The target is an S-layer homology domain-containing protein from Pontibacillus.

Target sequence: MKFKDFDKDDFGFKEVQDLVMKDIIHGFMDNTFKPQNKITVRQAEILLENSTDEEVEVEMEGDLTFGKLAELFVDTLDLGETGSFEENVETMKDAGIFTEVEYTANDNVPRVKFSIFLHRALNN

Starting minibinder: MTREELRAEMREFFRENAESIRAMFGDPSKAPRRGVMEQLEVPRELKDDFDELFDEIVAELRAASR

Structure prediction before any mutation:
């Protein structure tokens, strides 16, 4: 697996490679991955549907924020009850998906980070 | 977006990316369904239409190949 803009020495490459092999995530047809692009809500829905084989619907349009990502993962992956952002972050940390100290609810999520979070969720 | 607007967008997608898809997968008809849906961000309400249109377009691409 080779992308024009993402290689084995880049952060998150092994996680993305695993997801590609499982037919969960795909690069773009110009052979790029775009690791730093903001992932959209619709892309996140599609990737979660590919991971779970269940329909995923988010009542939001546009680019995915950390706030919506945490809510989406807790709900879609049955990690617990959704709550405040702080509660959802705690749930995501307890699941080993979030590993940083602080998250900002309104920040957008890069595609590579979404992929790492998804990989963690699927591989414990 | 309507089914006919999706059809036009999908046909343009395959046209614009034909060389890249051939290079990556050997033939434009081998483009991965999930990858096309992901890249086009197909609206949820058009998922069934997408599946029908994808099969239709792939069949046309295979018929055009020799």
């Amino acid at each position: 697996m080779k992308f024009k803009d993402f290689d084995k020495d880049d952060f998150g490459f092994k996680e993305v490679q695993d997801l590609v092999m499982k037919d969960i995530i795909h690069g773009f047809m110009d052979n790029t991955f775009k690791p730093q692009n903001k992932i959209t809500v619709r892309q996140a829905e599609i990737l979660l549907e590919n991971s779970t084989d269940e329909e995923v619907e988010v009542e939001m349009e546009g680019d995915l924020t950390f706030g919506k990502l945490a809510e989406l993962f807790v709900d879609t992956l049955d990690l617990g009850e959704t709550g405040s952002f702080e509660e959802n972050v705690e749930t995501m940390k307890d699941a080993g998906i979030f590993t940083e100290v602080e998250y900002t609810a309104n920040d957008n999520v890069p595609r590579v980070k979404f992929s790492i979070f998804l990989h963690r969720a699927l591989n414990n | 977006m309507t089914r006919e607007e999706l059809r036009a967008e999908m046909r343009e997608f395959f046209r614009e990316n034909a060389e890249s898809i051939r290079a990556m997968f050997g033939d434009p008809s081998k483009a991965p369904r999930r990858g096309v849906m992901e890249q086009l961000e197909v609206p949820r309400e058009l998922k069934d239409d997408f599946d029908e249109l994808f099969d239709e377009i792939v069949a046309e691409l295979r018929a055009a190949s020799r």

All structures and effects on binding described here come from a prediction model, not from laboratory tests.

The first variant puts valine in place of Ala31, a binder loop residue with no steady contact with the target. The swap is expected to enhance affinity and gives the new working design. Val31 only grazes the target's Met29, but the packing around that methionine shifts: the binder's Phe25 joins in, while its Ile21 and Pro32 draw back. The benefit may come from this rearrangement more than from the valine's own contact.

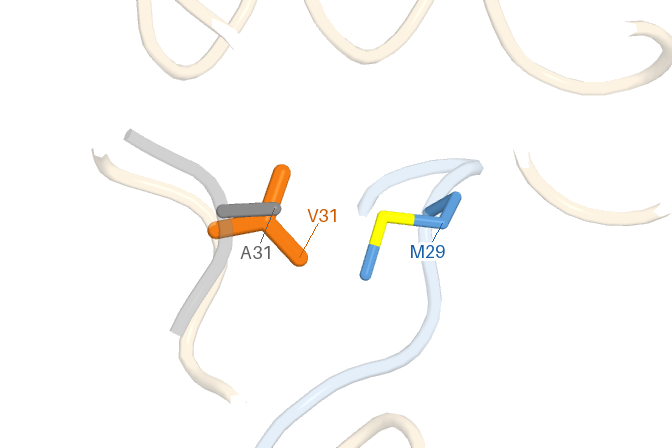
Valine in place of Ala31 near the target's Met29, with the old side chain gray, the new one orange and target residues blue. These views use one predicted model apiece and draw its polar contacts as dashes; some don't hold up in repeat predictions, and the text doesn't count them.

Next comes tyrosine in place of Glu38, in the binder's second helix. The glutamate lies against the target's Gln43 and Leu47 and forms a salt bridge with its Arg111. The calculation favors the swap, so it is carried forward. Tyr38 packs against Gln43, Leu47 and Arg111, hydrogen-bonds to the arginine, and uses its backbone to hydrogen-bond to Gln43. The ring probably fills this partly nonpolar site better, while the hydroxyl still offers Arg111 a polar partner.

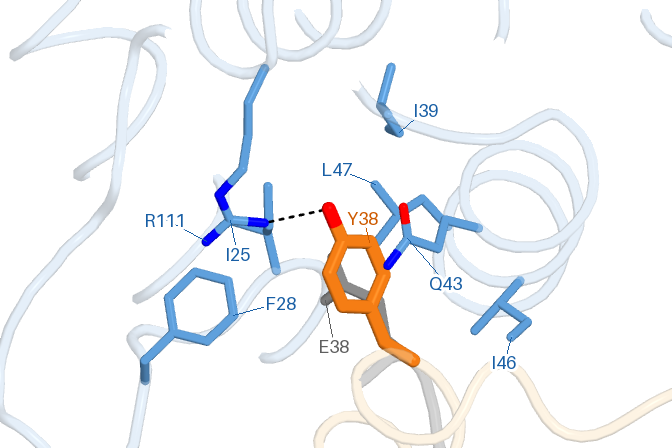
Tyrosine in place of Glu38, with target residues including Gln43, Leu47 and Arg111.

Back in the loop, proline goes in place of Val31, which just brushes the target's Met29. This is expected to reduce affinity sharply, and the valine stays. The model cannot place the variant on the target with confidence. Proline restricts the backbone and removes an amide hydrogen, so it may distort the loop.

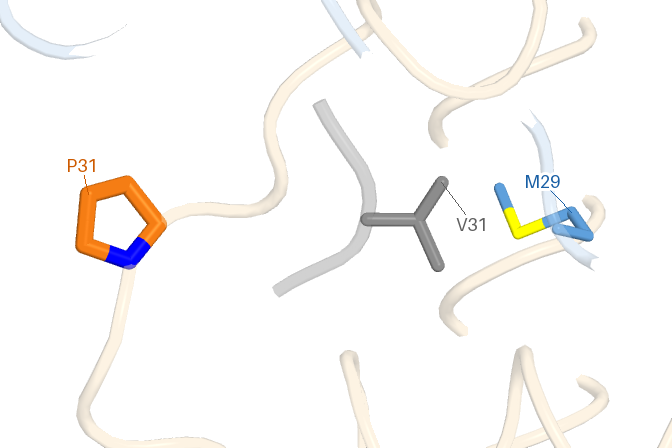
Proline in place of Val31 near the target's Met29, with the variant overlaid on the earlier pose.

Another variant has leucine in place of Pro43, a binder loop residue in faint contact with the target's Arg42. It is strongly disfavored by the calculation and is dropped. Again, no reliable pose emerges. The proline's value may lie in shaping the loop for its binder neighbors Val42 and Arg44, which both engage the target.

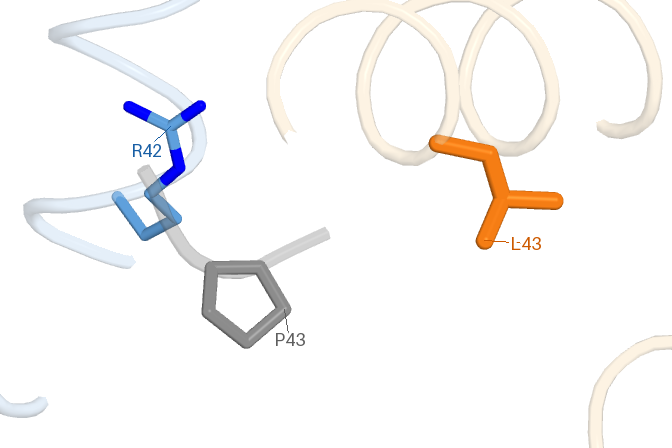
Leucine in place of Pro43 near the target's Arg42, with the variant overlaid on the earlier pose.

In the binder's first helix, methionine is tried in place of Ser20, which rests on the target's Met29 and hydrogen-bonds to its backbone. Predicted affinity hardly moves, and the working design keeps its serine. Met20 packs against the target's Met29 and Asp30 without the hydrogen bond, so the added contact may simply offset the lost one.

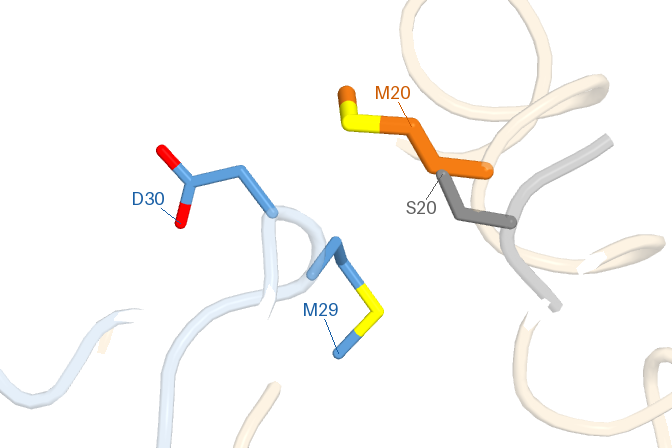
Methionine in place of Ser20, beside the target's Met29 and Asp30.

With tyrosine in place of Pro32, the swap falls on a binder loop residue that leans on the target's His26. The calculation is indifferent, and the proline is retained. Tyr32 leans on the same histidine, which suggests that the position has room for a larger ring but gains nothing from it.

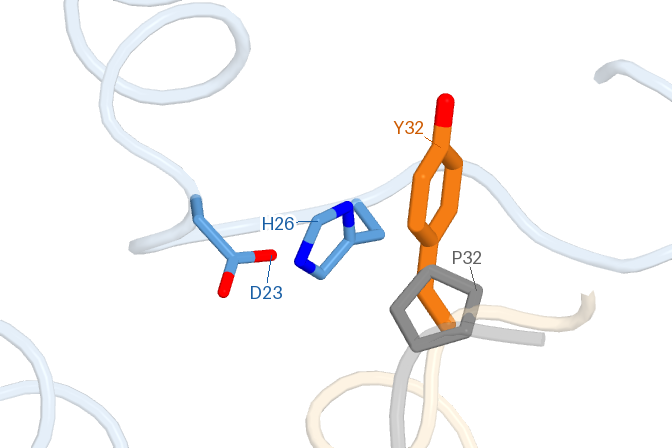
Tyrosine in place of Pro32, near the target's Asp23 and His26.

Serine then goes in place of the binder's Tyr38, which packs against the target's Gln43, Leu47 and Arg111 and hydrogen-bonds to Gln43 and Arg111. A large loss of affinity is expected, so the tyrosine remains. Ser38 scarcely reaches the target's Gln43, Ile46 and Leu47, and loses Arg111 altogether. A hydroxyl on so short a side chain apparently can neither fill the site nor reach the arginine.

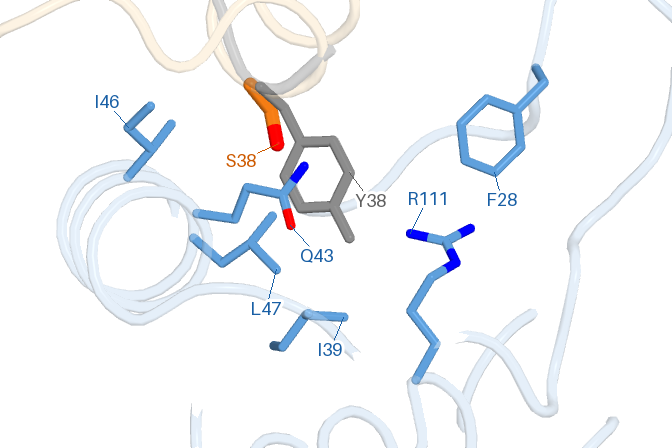
Serine in place of Tyr38, with target residues including Gln43, Ile46, Leu47 and Arg111.

One position earlier in the binder's second helix, lysine is put in place of Met37, which lies on the target's Ile46. This swap is expected to enhance affinity and joins the working design. Lys37 keeps the Ile46 contact and forms a salt bridge with the target's Glu49, despite sitting near the like charge of its Arg42. The binder's Lys47 meanwhile switches from Glu49 to the target's Glu55, and the binder's Arg34 pairs with the target's Asp53. A polar tip may suit these charged surroundings better than methionine does, though the salt bridges need not be the cause.

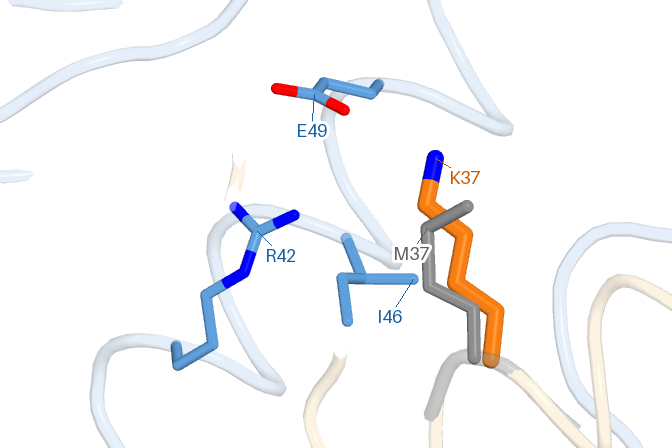
Lysine in place of Met37, among the target's Arg42, Ile46 and Glu49.

The next swap is methionine in place of Phe25, a residue of the binder's first helix that touches the target's Met29. It comes out neutral in the calculation and is not adopted. Met25 makes no lasting contact with the target, so the phenylalanine's share of the Met29 packing seems dispensable.

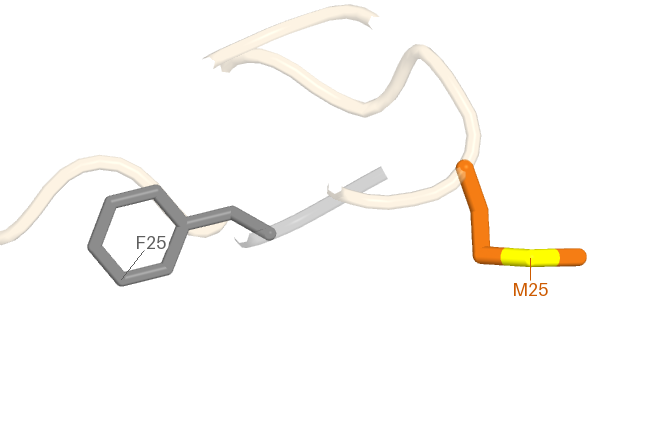
Methionine in place of Phe25, with the old binder overlaid on the new pose and no target residue close enough to draw.

Asparagine in place of the binder's Lys37 replaces a side chain that packs on the target's Ile46 and pairs with its Glu49, close to its Arg42. Affinity is expected to stay about the same, and the lysine is kept. Asn37 holds on to Ile46 but has neither the salt bridge nor the like-charge encounter. Those effects may cancel. Either way, a positive charge does not appear necessary here.

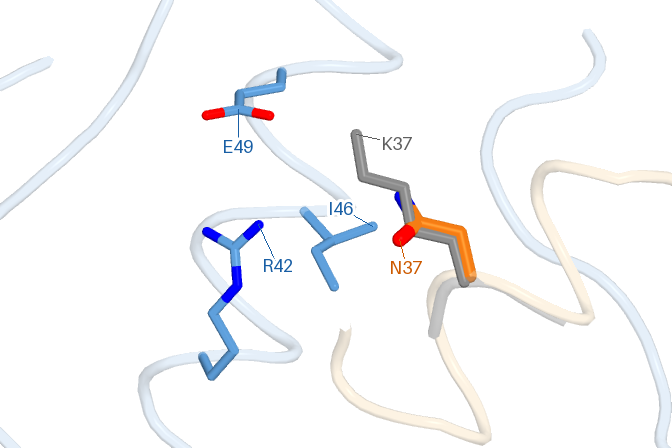
Asparagine in place of Lys37, among the target's Arg42, Ile46 and Glu49.

Returning to the binder's first helix, phenylalanine goes in place of Asn17, which sits against the target's Met29. The calculation disfavors this variant, and it is set aside. Phe17 still packs on Met29, while elsewhere the binder's Arg34 loses its hydrogen bond to the target's Asn50. The bulky ring might nudge the binder out of position, but the contacts give no clear explanation.

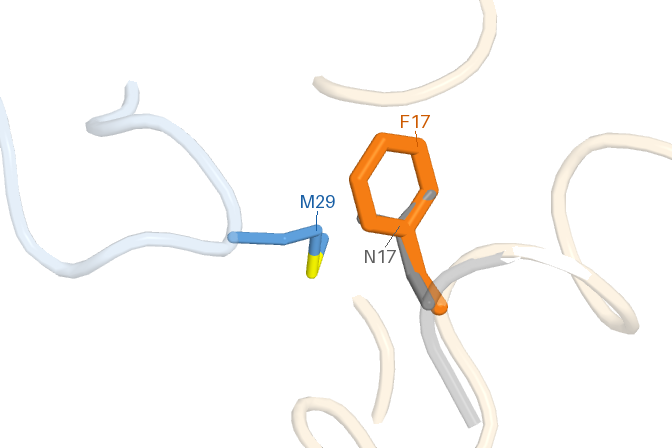
Phenylalanine in place of Asn17, beside the target's Met29.

Glutamate in place of Gln39 adds a charge where the binder's second helix meets the target's Phe28. No real change in affinity is expected, so the working design stands. Glu39 makes the same contact, probably because the two side chains are so similar in shape.

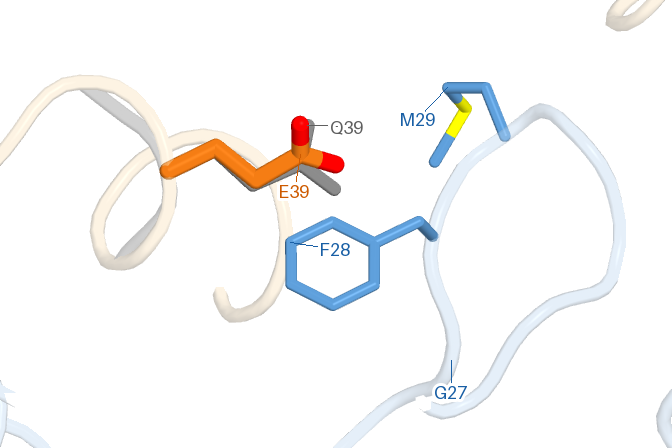
Glutamate in place of Gln39, near the target's Gly27, Phe28 and Met29.

The reverse exchange, glutamine in place of Glu41, concerns a binder loop residue that hydrogen-bonds to the target's Thr40 and packs against its Thr40 and Gln43. The calculation shows no preference, and the glutamate stays. Gln41 preserves these contacts, suggesting that hydrogen bonding and shape matter more here than charge.

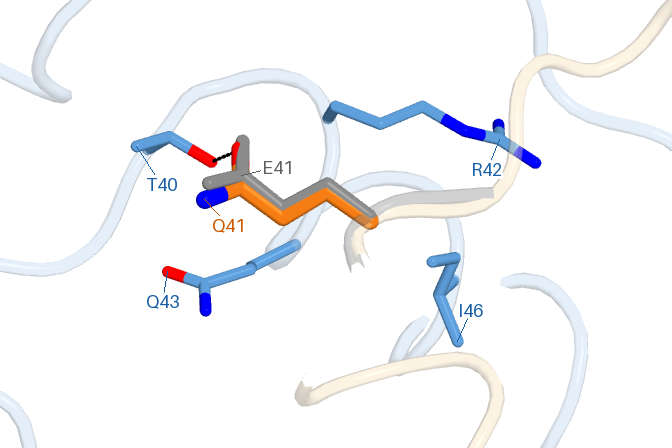
Glutamine in place of Glu41, with target residues including Thr40 and Gln43.

Another variant carries aspartate in place of the binder's Pro32, the loop residue resting on the target's His26. It is expected to reduce affinity greatly and is discarded. Asp32 gains a hydrogen bond to His26 but brings a negative charge close to the target's Asp23. The binder's Arg34 also loses its salt bridges to the target's Asp23 and Asp53 and its hydrogen bond to Asn50. Since tyrosine is tolerated here, the charge is a likelier culprit than the loss of proline.

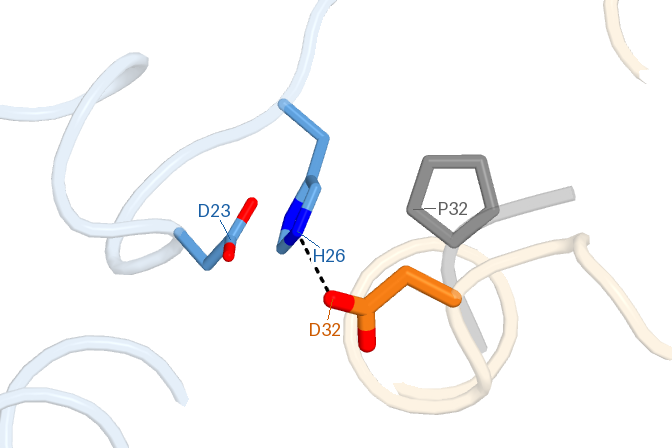
Aspartate in place of Pro32, near the target's Asp23 and His26.

Valine in place of Ile21 shortens a side chain in the binder's first helix that only skims the target's Met29. The predicted effect is negligible, and the isoleucine is left alone. Val21 settles against Met29, and the binder's Ser20 hydrogen-bonds to that residue's backbone. Either branched side chain seems adequate.

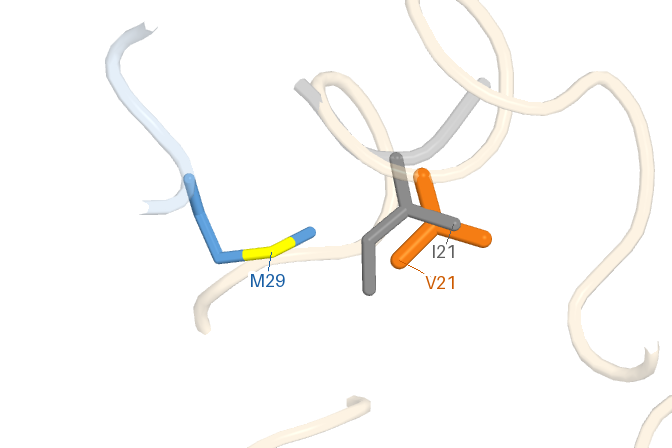
Valine in place of Ile21, beside the target's Met29.

In the binder's second helix, leucine is tried in place of Arg34. The arginine forms salt bridges with the target's Asp23 and Asp53, hydrogen-bonds to Asn50 and the Asp23 backbone, and packs against Asp23, His26 and Asn50. This swap is disfavored by the calculation and is not kept. Leu34 packs against the target's Ile24, His26, Leu47 and Asn50, but nonpolar contact apparently cannot make up for the lost polar network.

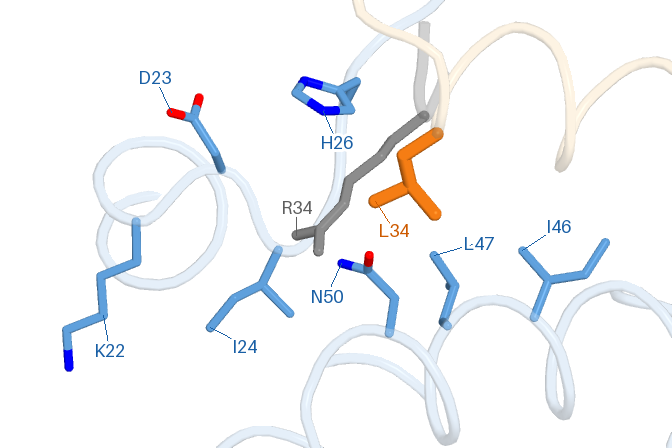
Leucine in place of Arg34, with target residues including Asp23, Ile24, His26, Leu47 and Asn50.

Aspartate in place of Arg44 reverses a charge in a binder loop. Although close to the target's Arg42, this arginine pairs with the target's Glu45 and Glu49, hydrogen-bonds to the Val56 backbone, and lies along Val56 and Glu57. A steep drop in affinity is expected, and the arginine is retained. Asp44 touches the target's Glu55 and faces the like charges of Glu49, Glu55 and Glu57. Attraction to this acidic patch has most likely turned into repulsion.

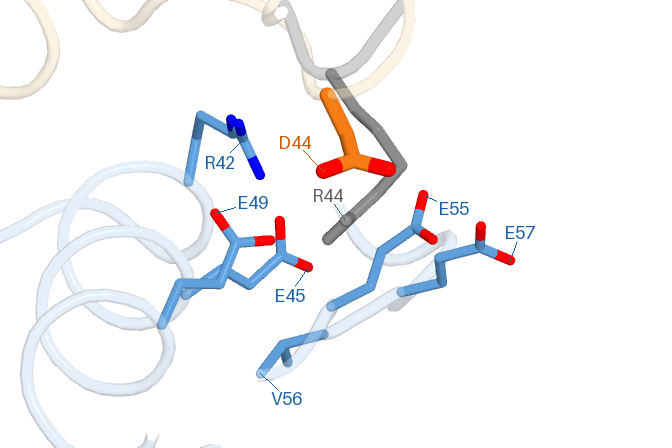
Aspartate in place of Arg44, with target residues including Glu45, Glu49, Glu55 and Glu57.

Methionine in place of the binder's Tyr38 revisits the residue that contacts the target's Gln43, Leu47 and Arg111. The calculation heavily disfavors it, so the working design is unchanged. Met38 packs only against Gln43 and makes neither of the tyrosine's hydrogen bonds. Taken with the serine and glutamate results, this suggests that the site rewards a broad side chain with a polar tip that reaches Arg111.

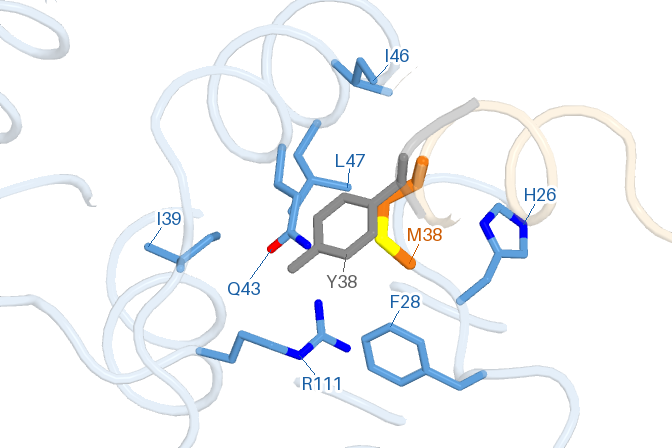
Methionine in place of Tyr38, with target residues including Gln43, Leu47 and Arg111.

Glutamine goes in place of the binder's Arg34, which links the target's Asp23, His26, Asn50 and Asp53. The swap is expected to reduce affinity and is not taken up. Gln34 retains only packing against Asn50, and the binder's Lys37 loses its salt bridge to the target's Glu49. As neither leucine nor glutamine matches arginine, its reach and positive charge are probably what count.

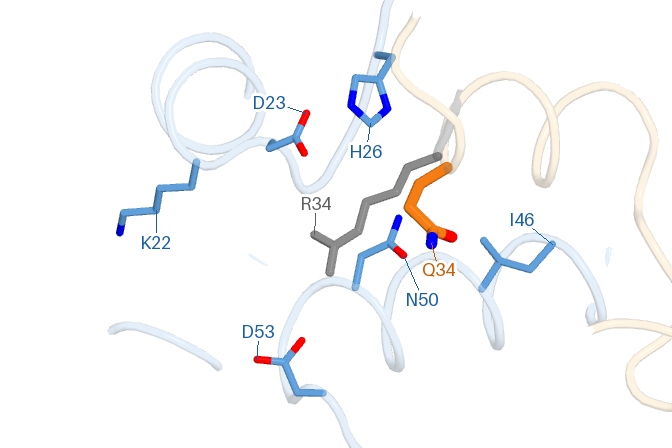
Glutamine in place of Arg34, with target residues including Asp23, His26, Asn50 and Asp53.

The best design overall has valine in place of Ala31, lysine in place of Met37 and tyrosine in place of Glu38. It is expected to bind far more strongly than the starting minibinder, and its interface is predicted with confidence.

Final sequence: MTREELRAEMREFFRENAESIRAMFGDPSKVPRRGVKYQLEVPRELKDDFDELFDEIVAELRAASR

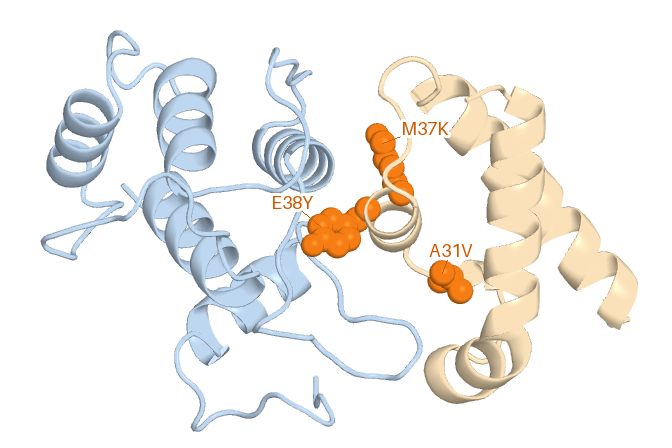
The whole final complex, with the target pale blue, the binder pale orange and the side chains that differ from the start as orange spheres.

For this target, the predictions favor a binder anchored at positions 34, 38 and 44. Position 34 wants an arginine that spans the target's Asp23, Asn50 and Asp53, and position 44 an arginine facing the acidic patch around the target's Glu45 and Glu49. Position 38 does best with tyrosine, which covers the target's Gln43 and Leu47 and hydrogen-bonds to its Arg111. At binder position 37, over the target's Ile46, lysine or asparagine serves, while positions 39 and 41 accept glutamate or glutamine. The binder's first helix surrounds the target's Met29 and tolerates modest swaps, and valine is preferred at nearby position 31.

The calculations argue against negative charge at binder positions 32 and 44, leucine or glutamine at 34, serine or methionine at 38, and phenylalanine at 17. They also call for care with loop prolines: introducing one at 31 or replacing the one at 43 with leucine is predicted to be very costly, even though both positions hardly touch the target.